# A nanobody interface with a plant peptidylprolyl isomerase

Target, a peptidylprolyl isomerase from Viridiplantae: MGQPNGKKATPGKQVMVSYTGKLQKNGEVFDSNKNGFNFLLGVGQVIKGWDVGVNGMRIGDKRKLTIPPSMGYGARGAGGDIPPNAWLTFDVKLLDVK

Starting nanobody, numbered sequentially along the chain: QVQLVETGGGLVQPGGSLRLSCTASGFTVGYSAMNWVRQAPGKGLEWLSGIDSYDGSTYYADSVKGRFTISRDNAKNTLYLQMNSLQPDDTAVYFCAKPSSPVSRWTININNMYYWGQGTQVTVSS

This is the structural model for those sequences.
Amino acid sequence: MGQPNGKKATPGKQVMVSYTGKLQKNGEVFDSNKNGFNFLLGVGQVIKGWDVGVNGMRIGDKRKLTIPPSMGYGARGAGGDIPPNAWLTFDVKLLDVK
Amino acid sequence: QVQLVETGGGLVQPGGSLRLSCTASGFTVGYSAMNWVRQAPGKGLEWLSGIDSYDGSTYYADSVKGRFTISRDNAKNTLYLQMNSLQPDDTAVYFCAKPSSPVSRWTININNMYYWGQGTQVTVSS
């Protein structure tokens, strides 16, 4: 758990996370970033499951996100990395909020 | 292996036009958040335009909106930047770039760009 009084990720804020993303069906890692991935929360810069799942985290928090296809890449998938209708899991740590 | 190669830069007079190309290999342009970024002499990197990896929506910096058009040709795995009404302050090295992460549908944050081309020089001068 992060610090209870740490800065909170809310819509409209720039957030930085580290994460590992896996296909739920087989645990295959399709993406990872240990150093920091920056995005503007709540505006669709990332898949919907991230905009929802990162909201409310505080700096230092870790969350496991389970993302259905409707909040991920849907029936389309994402090229060779993410097949159609994939359920995704992410281990996410909030590193910073600005 | 991901590679991005920009072409189409050159010398152009004020008011002129150029079309930049970015040929990609090692991934599919149509499933990626693709971007154009430039660096003017003595300046930092400036994000110019991007395409959403999911729905293909296009986005532009205010400095180029209405003058530049991003597009892609998925059959050729190529990204384009049509630049019209060029002015001397458009002089820069132009890069195509993309984030490494499929979770990024679009981003204007330069620090999210992991893969970069070598750049192509555009010089706007009389």

All structures and binding outcomes described here were computed, and none was measured.

## CDR3 at the aromatic pocket

V103P, in CDR3 of the starting nanobody, gave a poorer predicted binder. The valine had sat among target F37, I47, W50 and F90, while its backbone formed hydrogen bonds with target Y73 and the backbone of I47. The variant could not be placed reliably on the target, so its contacts were unknown. Proline lacks an amide hydrogen and restricts the backbone, which probably interfered with both the main-chain pairing and the fit in the pocket.

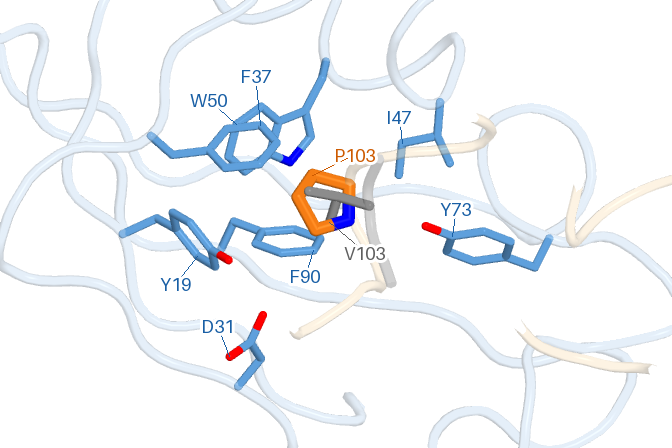
V103P among target F37, I47, W50, Y73 and F90, with the old side chain in gray, the new one in orange and target residues in blue. Only one of the repeated predictions is pictured each time, with dashes for its possible hydrogen bonds; the discussion ignores those that don't recur across predictions.

S104D+R105E, at the next two CDR3 positions, was predicted to destabilize the complex relative to the start. Binder S104 had rested against target F37, and binder R105 had lain on target V46 while pairing backbones with Q45. No dependable pose emerged. Two carboxylates may have been costly to bury beside these nonpolar side chains, although the effects of the two mutations could not be separated.

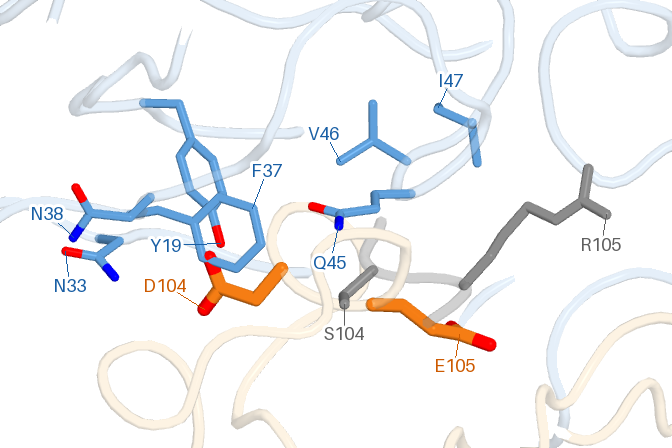
S104D+R105E laid onto the earlier design's pose, near target F37, Q45 and V46.

## CDR2 and the rim of the site

With S53T in CDR2, predicted affinity fell. The serine had hydrogen-bonded to target R76 through its backbone, which threonine could in principle also do. The earlier contact therefore did not explain the loss, and the variant's pose was too uncertain to show whether the added methyl group disturbed the loop.

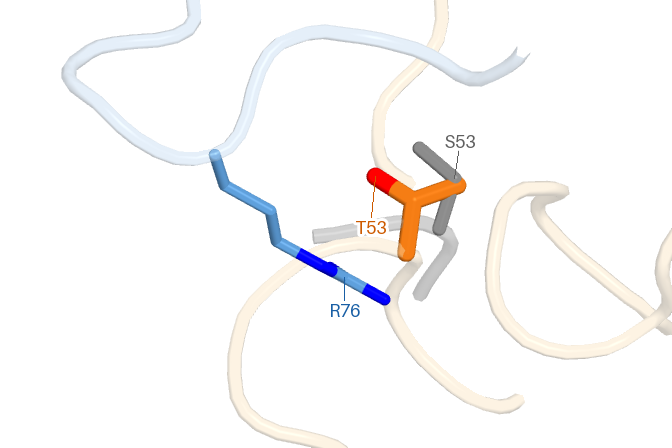
S53T beside target R76.

Y54L+N111S, in CDR2 and CDR3, produced a better predicted binder and became the running best, with both mutations carried forward. Leucine lay against target Y73, as the tyrosine had. Binder N111 had made no lasting contact, and the serine only grazed target N38. Elsewhere, binder R105 gained packing against target Q45. A smaller hydrophobic side chain may have fitted more comfortably beside Y73, but neither mutation was tested alone.

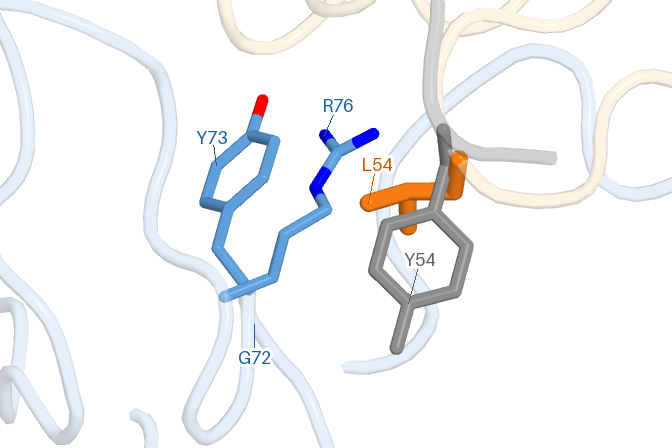
Y54L beside target G72, Y73 and R76.

Y31D+W106R, in CDR1 and CDR3, made predicted affinity fall sharply from the new running best. Binder Y31 had covered the target loop from R76 to G79. Binder W106 had lain along target G44 and Q45, hydrogen-bonding to the backbone of each. The variant had no trustworthy pose. Glycine-containing loops offer shallow surfaces that suit aromatic rings, and exchanging both rings for charged groups plausibly removed support on either or both sides of the pocket.

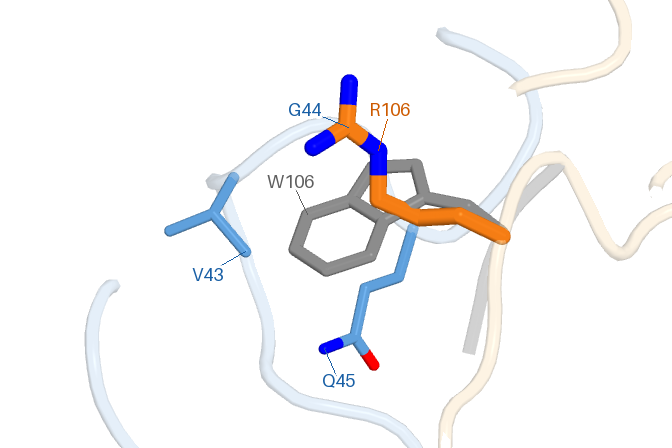
W106R beside target V43, G44 and Q45.

S111F+N112D, late in CDR3, left predicted affinity about the same and was not kept. Binder S111 had brushed target N38, while binder N112 had touched target F37 and hydrogen-bonded to the N38 backbone. Neither replacement held a steady contact, though the backbone of binder L54 gained a hydrogen bond to target R76. Either the N112 contacts contributed little or other changes offset their loss.

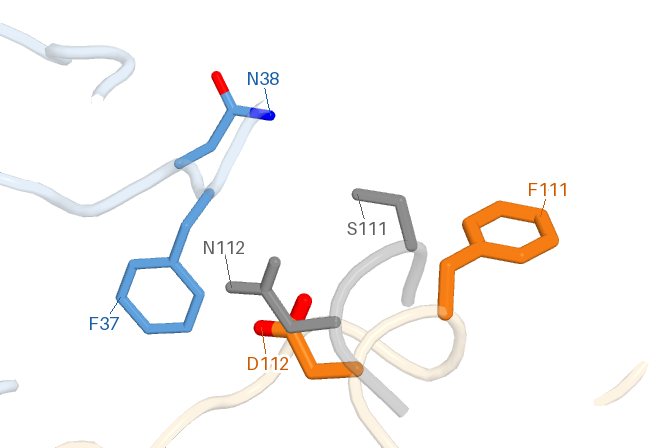
S111F+N112D near target F37 and N38.

## The pocket's polar wall and flanking loops

Y31D+S101L was a much poorer predicted binder than the running best. Besides removing the CDR1 ring from the target's R76 loop, it replaced a CDR3 serine that had hydrogen-bonded to target Y19 and D31. Leucine's side chain could make neither bond and needed more room. That mismatch was a plausible contributor, but with no reliable pose and Y31D also present, its share was unknown.

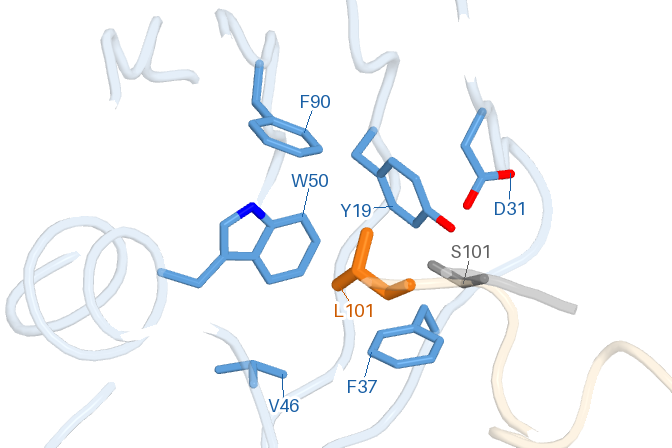
S101L among target Y19, D31, F37 and F90.

L54G alone was predicted to destabilize the complex greatly. It removed the side chain that had leaned on target Y73, and the model no longer settled on a binding arrangement. Since both tyrosine and leucine had supplied this contact, the position appeared to need hydrophobic bulk. Glycine may also have made CDR2 more flexible and harder to hold in place.

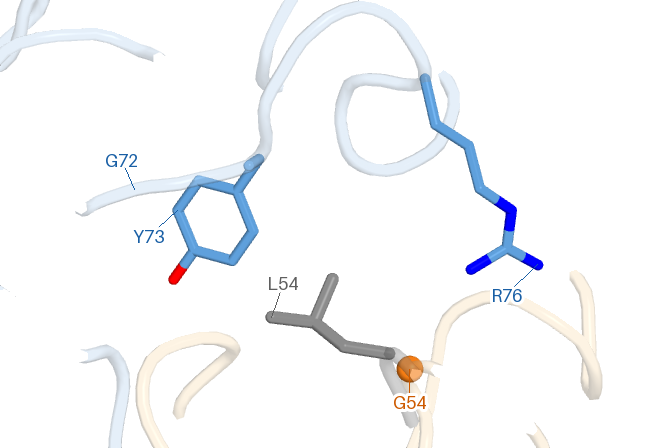
L54G beside target G72, Y73 and R76.

Predicted affinity fell steeply with Y31D+R105G. Binder Y31 had spanned target R76 to G79, and binder R105 had stretched across target Q45, V46 and I47, pairing its backbone with Q45. New contacts could not be assigned with confidence. Glycine could in principle keep the backbone bond, but it offered no side chain for packing. Every variant containing Y31D fared far worse, which suggested that the tyrosine mattered, although each carried a second mutation.

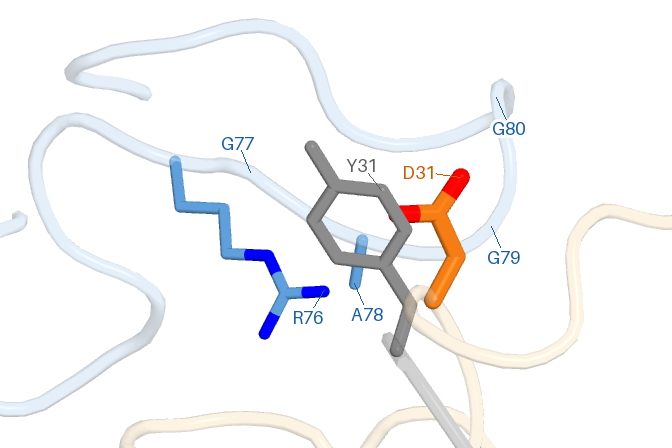
Y31D beside the target loop from R76 to G80.

L54D+W106F also gave a far poorer predicted binder, with no well-defined pose. Aspartate put a charge where leucine had met the ring of target Y73. Phenylalanine kept an aromatic group at the position that had contacted target G44 and Q45, but it was smaller than tryptophan and had no side-chain hydrogen-bond donor. Given the L54G result, losing the leucine might have been enough, so tolerance for W106F remained an open question.

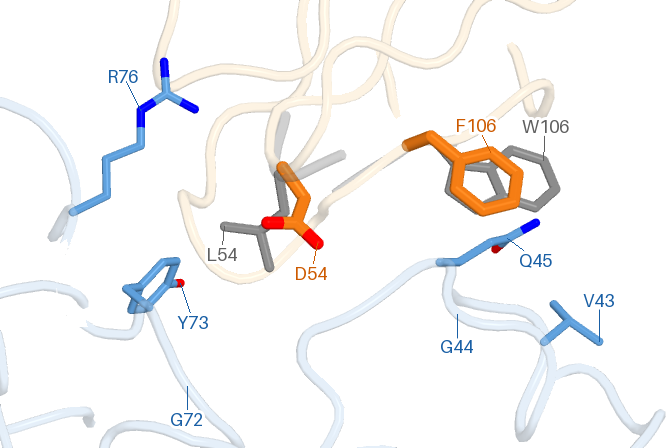
L54D+W106F with target G44, Q45, Y73 and R76.

S101K on its own was predicted to destabilize the complex severely. The serine had bonded to target Y19 and D31, and although lysine might in principle pair with that aspartate, the variant could not be positioned with any certainty. The likely reading was that this part of the pocket accommodated a short polar group and had too little room for a long one, even of complementary charge.

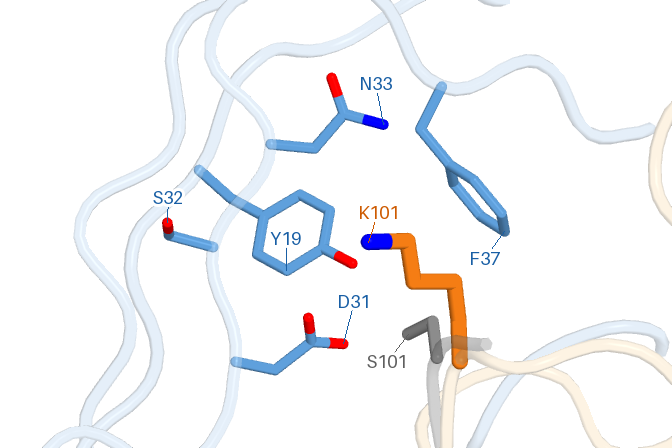
S101K near target Y19, D31, S32, N33 and F37.

## The patch around target F30 and D81

With P102L in CDR3, predicted affinity rose, and this variant became the running best. Proline had contacted target F30 and D31, with a backbone hydrogen bond to Y73. Leucine kept the F30 contact and the Y73 bond, reached target D81, and engaged target D31 through a backbone hydrogen bond in place of packing. Its neighbors adjusted too: binder S101 lost its bond to target D31 but gained contact with F37, and binder V103 picked up packing against target I47. Replacing proline freed a backbone amide to donate a hydrogen bond and extended the nonpolar side chain, and either feature could have helped.

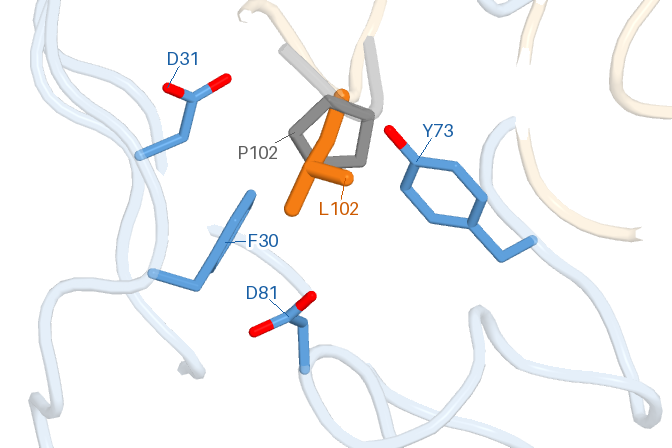
P102L among target F30, D31, Y73 and D81.

L102D turned that design into a much poorer predicted binder. Aspartate preserved the backbone bonds to target D31 and Y73 and packed against F30 and D31, and binder S101 even recovered its bond to target D31. However, the new carboxylate lay close to those of target D31 and D81. Charge repulsion, together with the loss of leucine's nonpolar surface, probably outweighed the hydrogen bonds. A free backbone amide was evidently not sufficient.

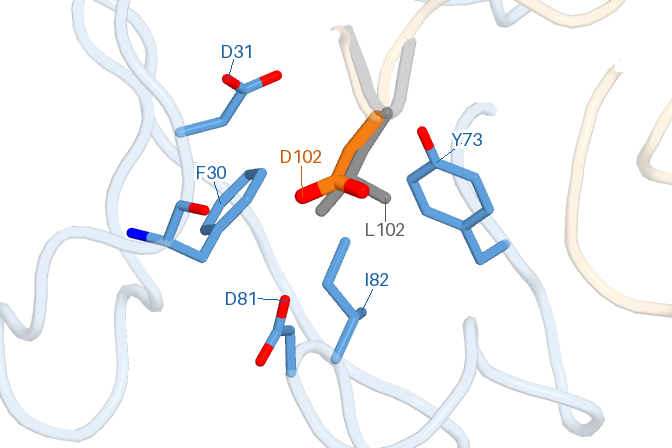
L102D among target F30, D31, Y73, D81 and I82.

## The strand surface around target L40

N109F in CDR3 was predicted to stabilize the complex and was carried forward in the running best. Asparagine had made only glancing contact with target Q14, whereas phenylalanine settled against Q14, N38, F39 and L40. The gain most likely came from covering a partly hydrophobic strand surface that the shorter, polar residue had left largely unused.

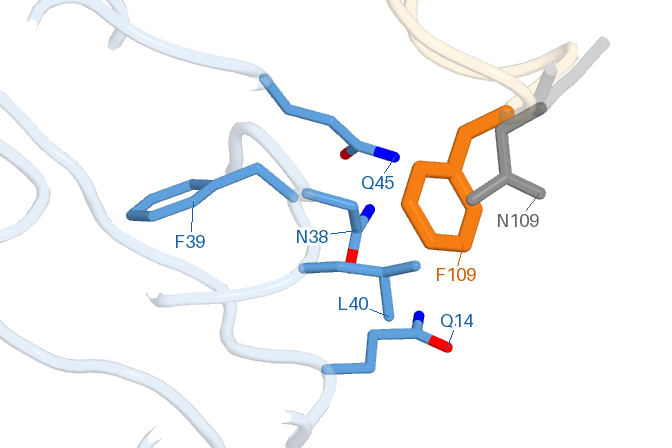
N109F beside target Q14, N38, F39 and L40.

Predicted affinity fell with F109T. Threonine gave up the broad strand contact and, like the original asparagine, scarcely reached target Q14. Binder L102 also lost a contact with target I82 that it had in the running best. With two small polar residues both ranking below phenylalanine, the patch appeared to reward a large nonpolar side chain, and F109 stayed.

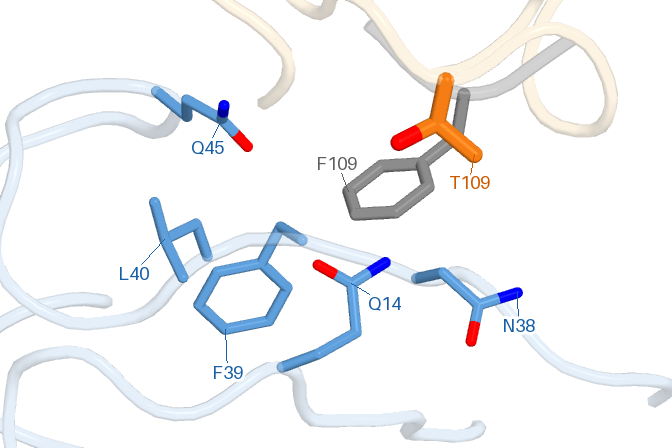
F109T beside target Q14, N38, F39 and L40.

## The pocket edges and the target's R76 loop

L102H+W106N was a far poorer predicted binder than the running best. Histidine retained leucine's contacts with target F30, D81 and I82 and its backbone bonds to D31 and Y73. It added packing against target D31 and hydrogen bonds to D81 and the F30 backbone. Asparagine likewise kept tryptophan's bonds to target G44 and Q45 and its packing against Q45. The contacts thus did not explain the loss. Burying more polar groups, or covering less surface without the indole, may have been costly, but neither mutation could be singled out.

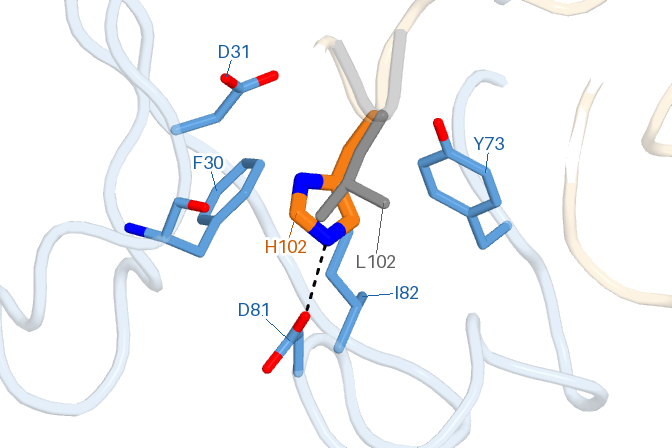
L102H among target F30, D31, Y73, D81 and I82.

S53N+S101R was predicted to destabilize the complex strongly. Asparagine preserved the backbone bond from binder position 53 to target R76. Arginine lost the serine's bond to target Y19, but formed a salt bridge with D31, bonded to the S32 backbone and lay against N33 and F37. Meanwhile, binder V103 lost its packing against target I47, and binder R105 its packing against target Q45. In line with S101K, a long side chain may have unseated the rest of CDR3 despite the salt bridge, although S53N could also have contributed.

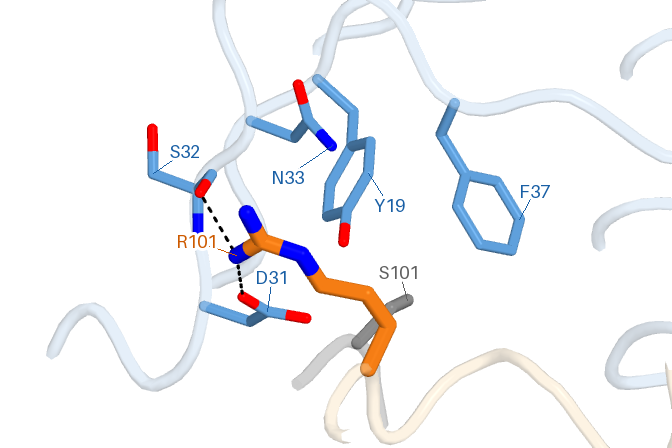
S101R near target Y19, D31, S32, N33 and F37.

G30Y in CDR1 made no appreciable difference to predicted affinity and was not adopted. Glycine had formed a backbone hydrogen bond with target R76, while tyrosine rested against that residue instead. One interaction seemed to have been exchanged for another of similar value.

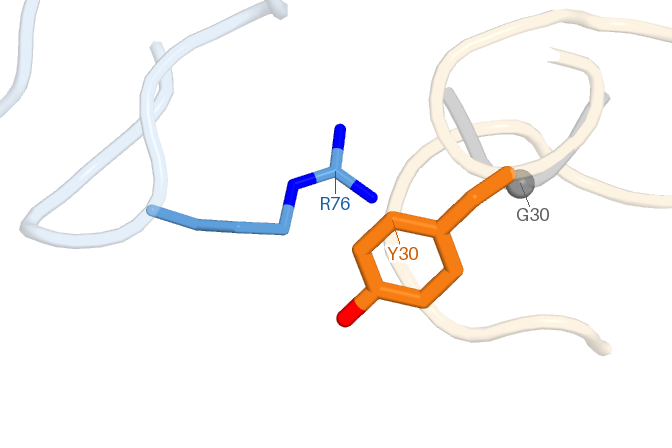
G30Y beside target R76.

## The interface as a whole

The best design overall carried Y54L+P102L+N109F+N111S. It was a far better predicted binder than the start, and its interface was modelled with confidence.

Final nanobody: QVQLVETGGGLVQPGGSLRLSCTASGFTVGYSAMNWVRQAPGKGLEWLSGIDSLDGSTYYADSVKGRFTISRDNAKNTLYLQMNSLQPDDTAVYFCAKPSSLVSRWTIFISNMYYWGQGTQVTVSS

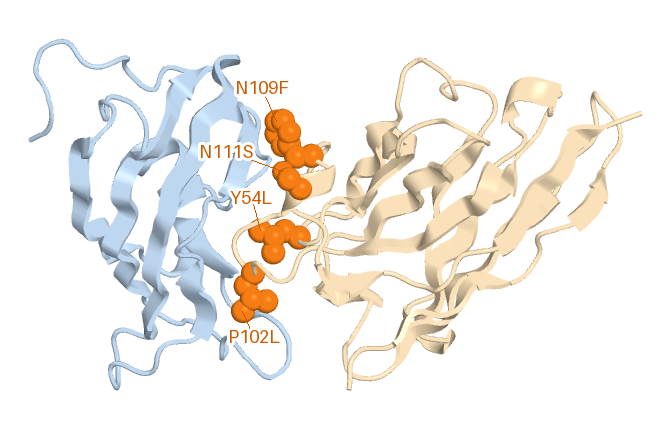
The final complex, with the target in pale blue, the binder in pale orange and side chains that differ from the start as orange spheres.

The predictions favored a CDR3 that seated V103 among target F37, I47, W50 and F90, while the backbones of binder residues 103, 105 and 106 paired with target I47 and Q45. Beside that anchor, they preferred a small polar serine at binder position 101 facing target Y19, and a nonpolar leucine at 102 against target F30, D81 and I82. Farther out, they rewarded hydrophobic bulk at binder position 54 against target Y73, and phenylalanine at 109 across target Q14 and N38 to L40. They also supported keeping binder Y31, S104, R105 and W106, although that evidence came only from paired mutations. Binder positions 30, 111 and 112 appeared more tolerant.

The predictions disfavored proline at binder position 103, long side chains at 101, threonine at 53, loss of the hydrophobic side chain at 54 and small polar residues at 109. Negative charge was especially unfavorable at 102, beside target D31 and D81, and variants with acidic residues at binder positions 31, 54, 104 or 105 also fared poorly. Extra hydrogen bonds or a salt bridge did not ensure higher predicted affinity, and the clearest gains came with added nonpolar contact that left the CDR3 backbone pairing intact.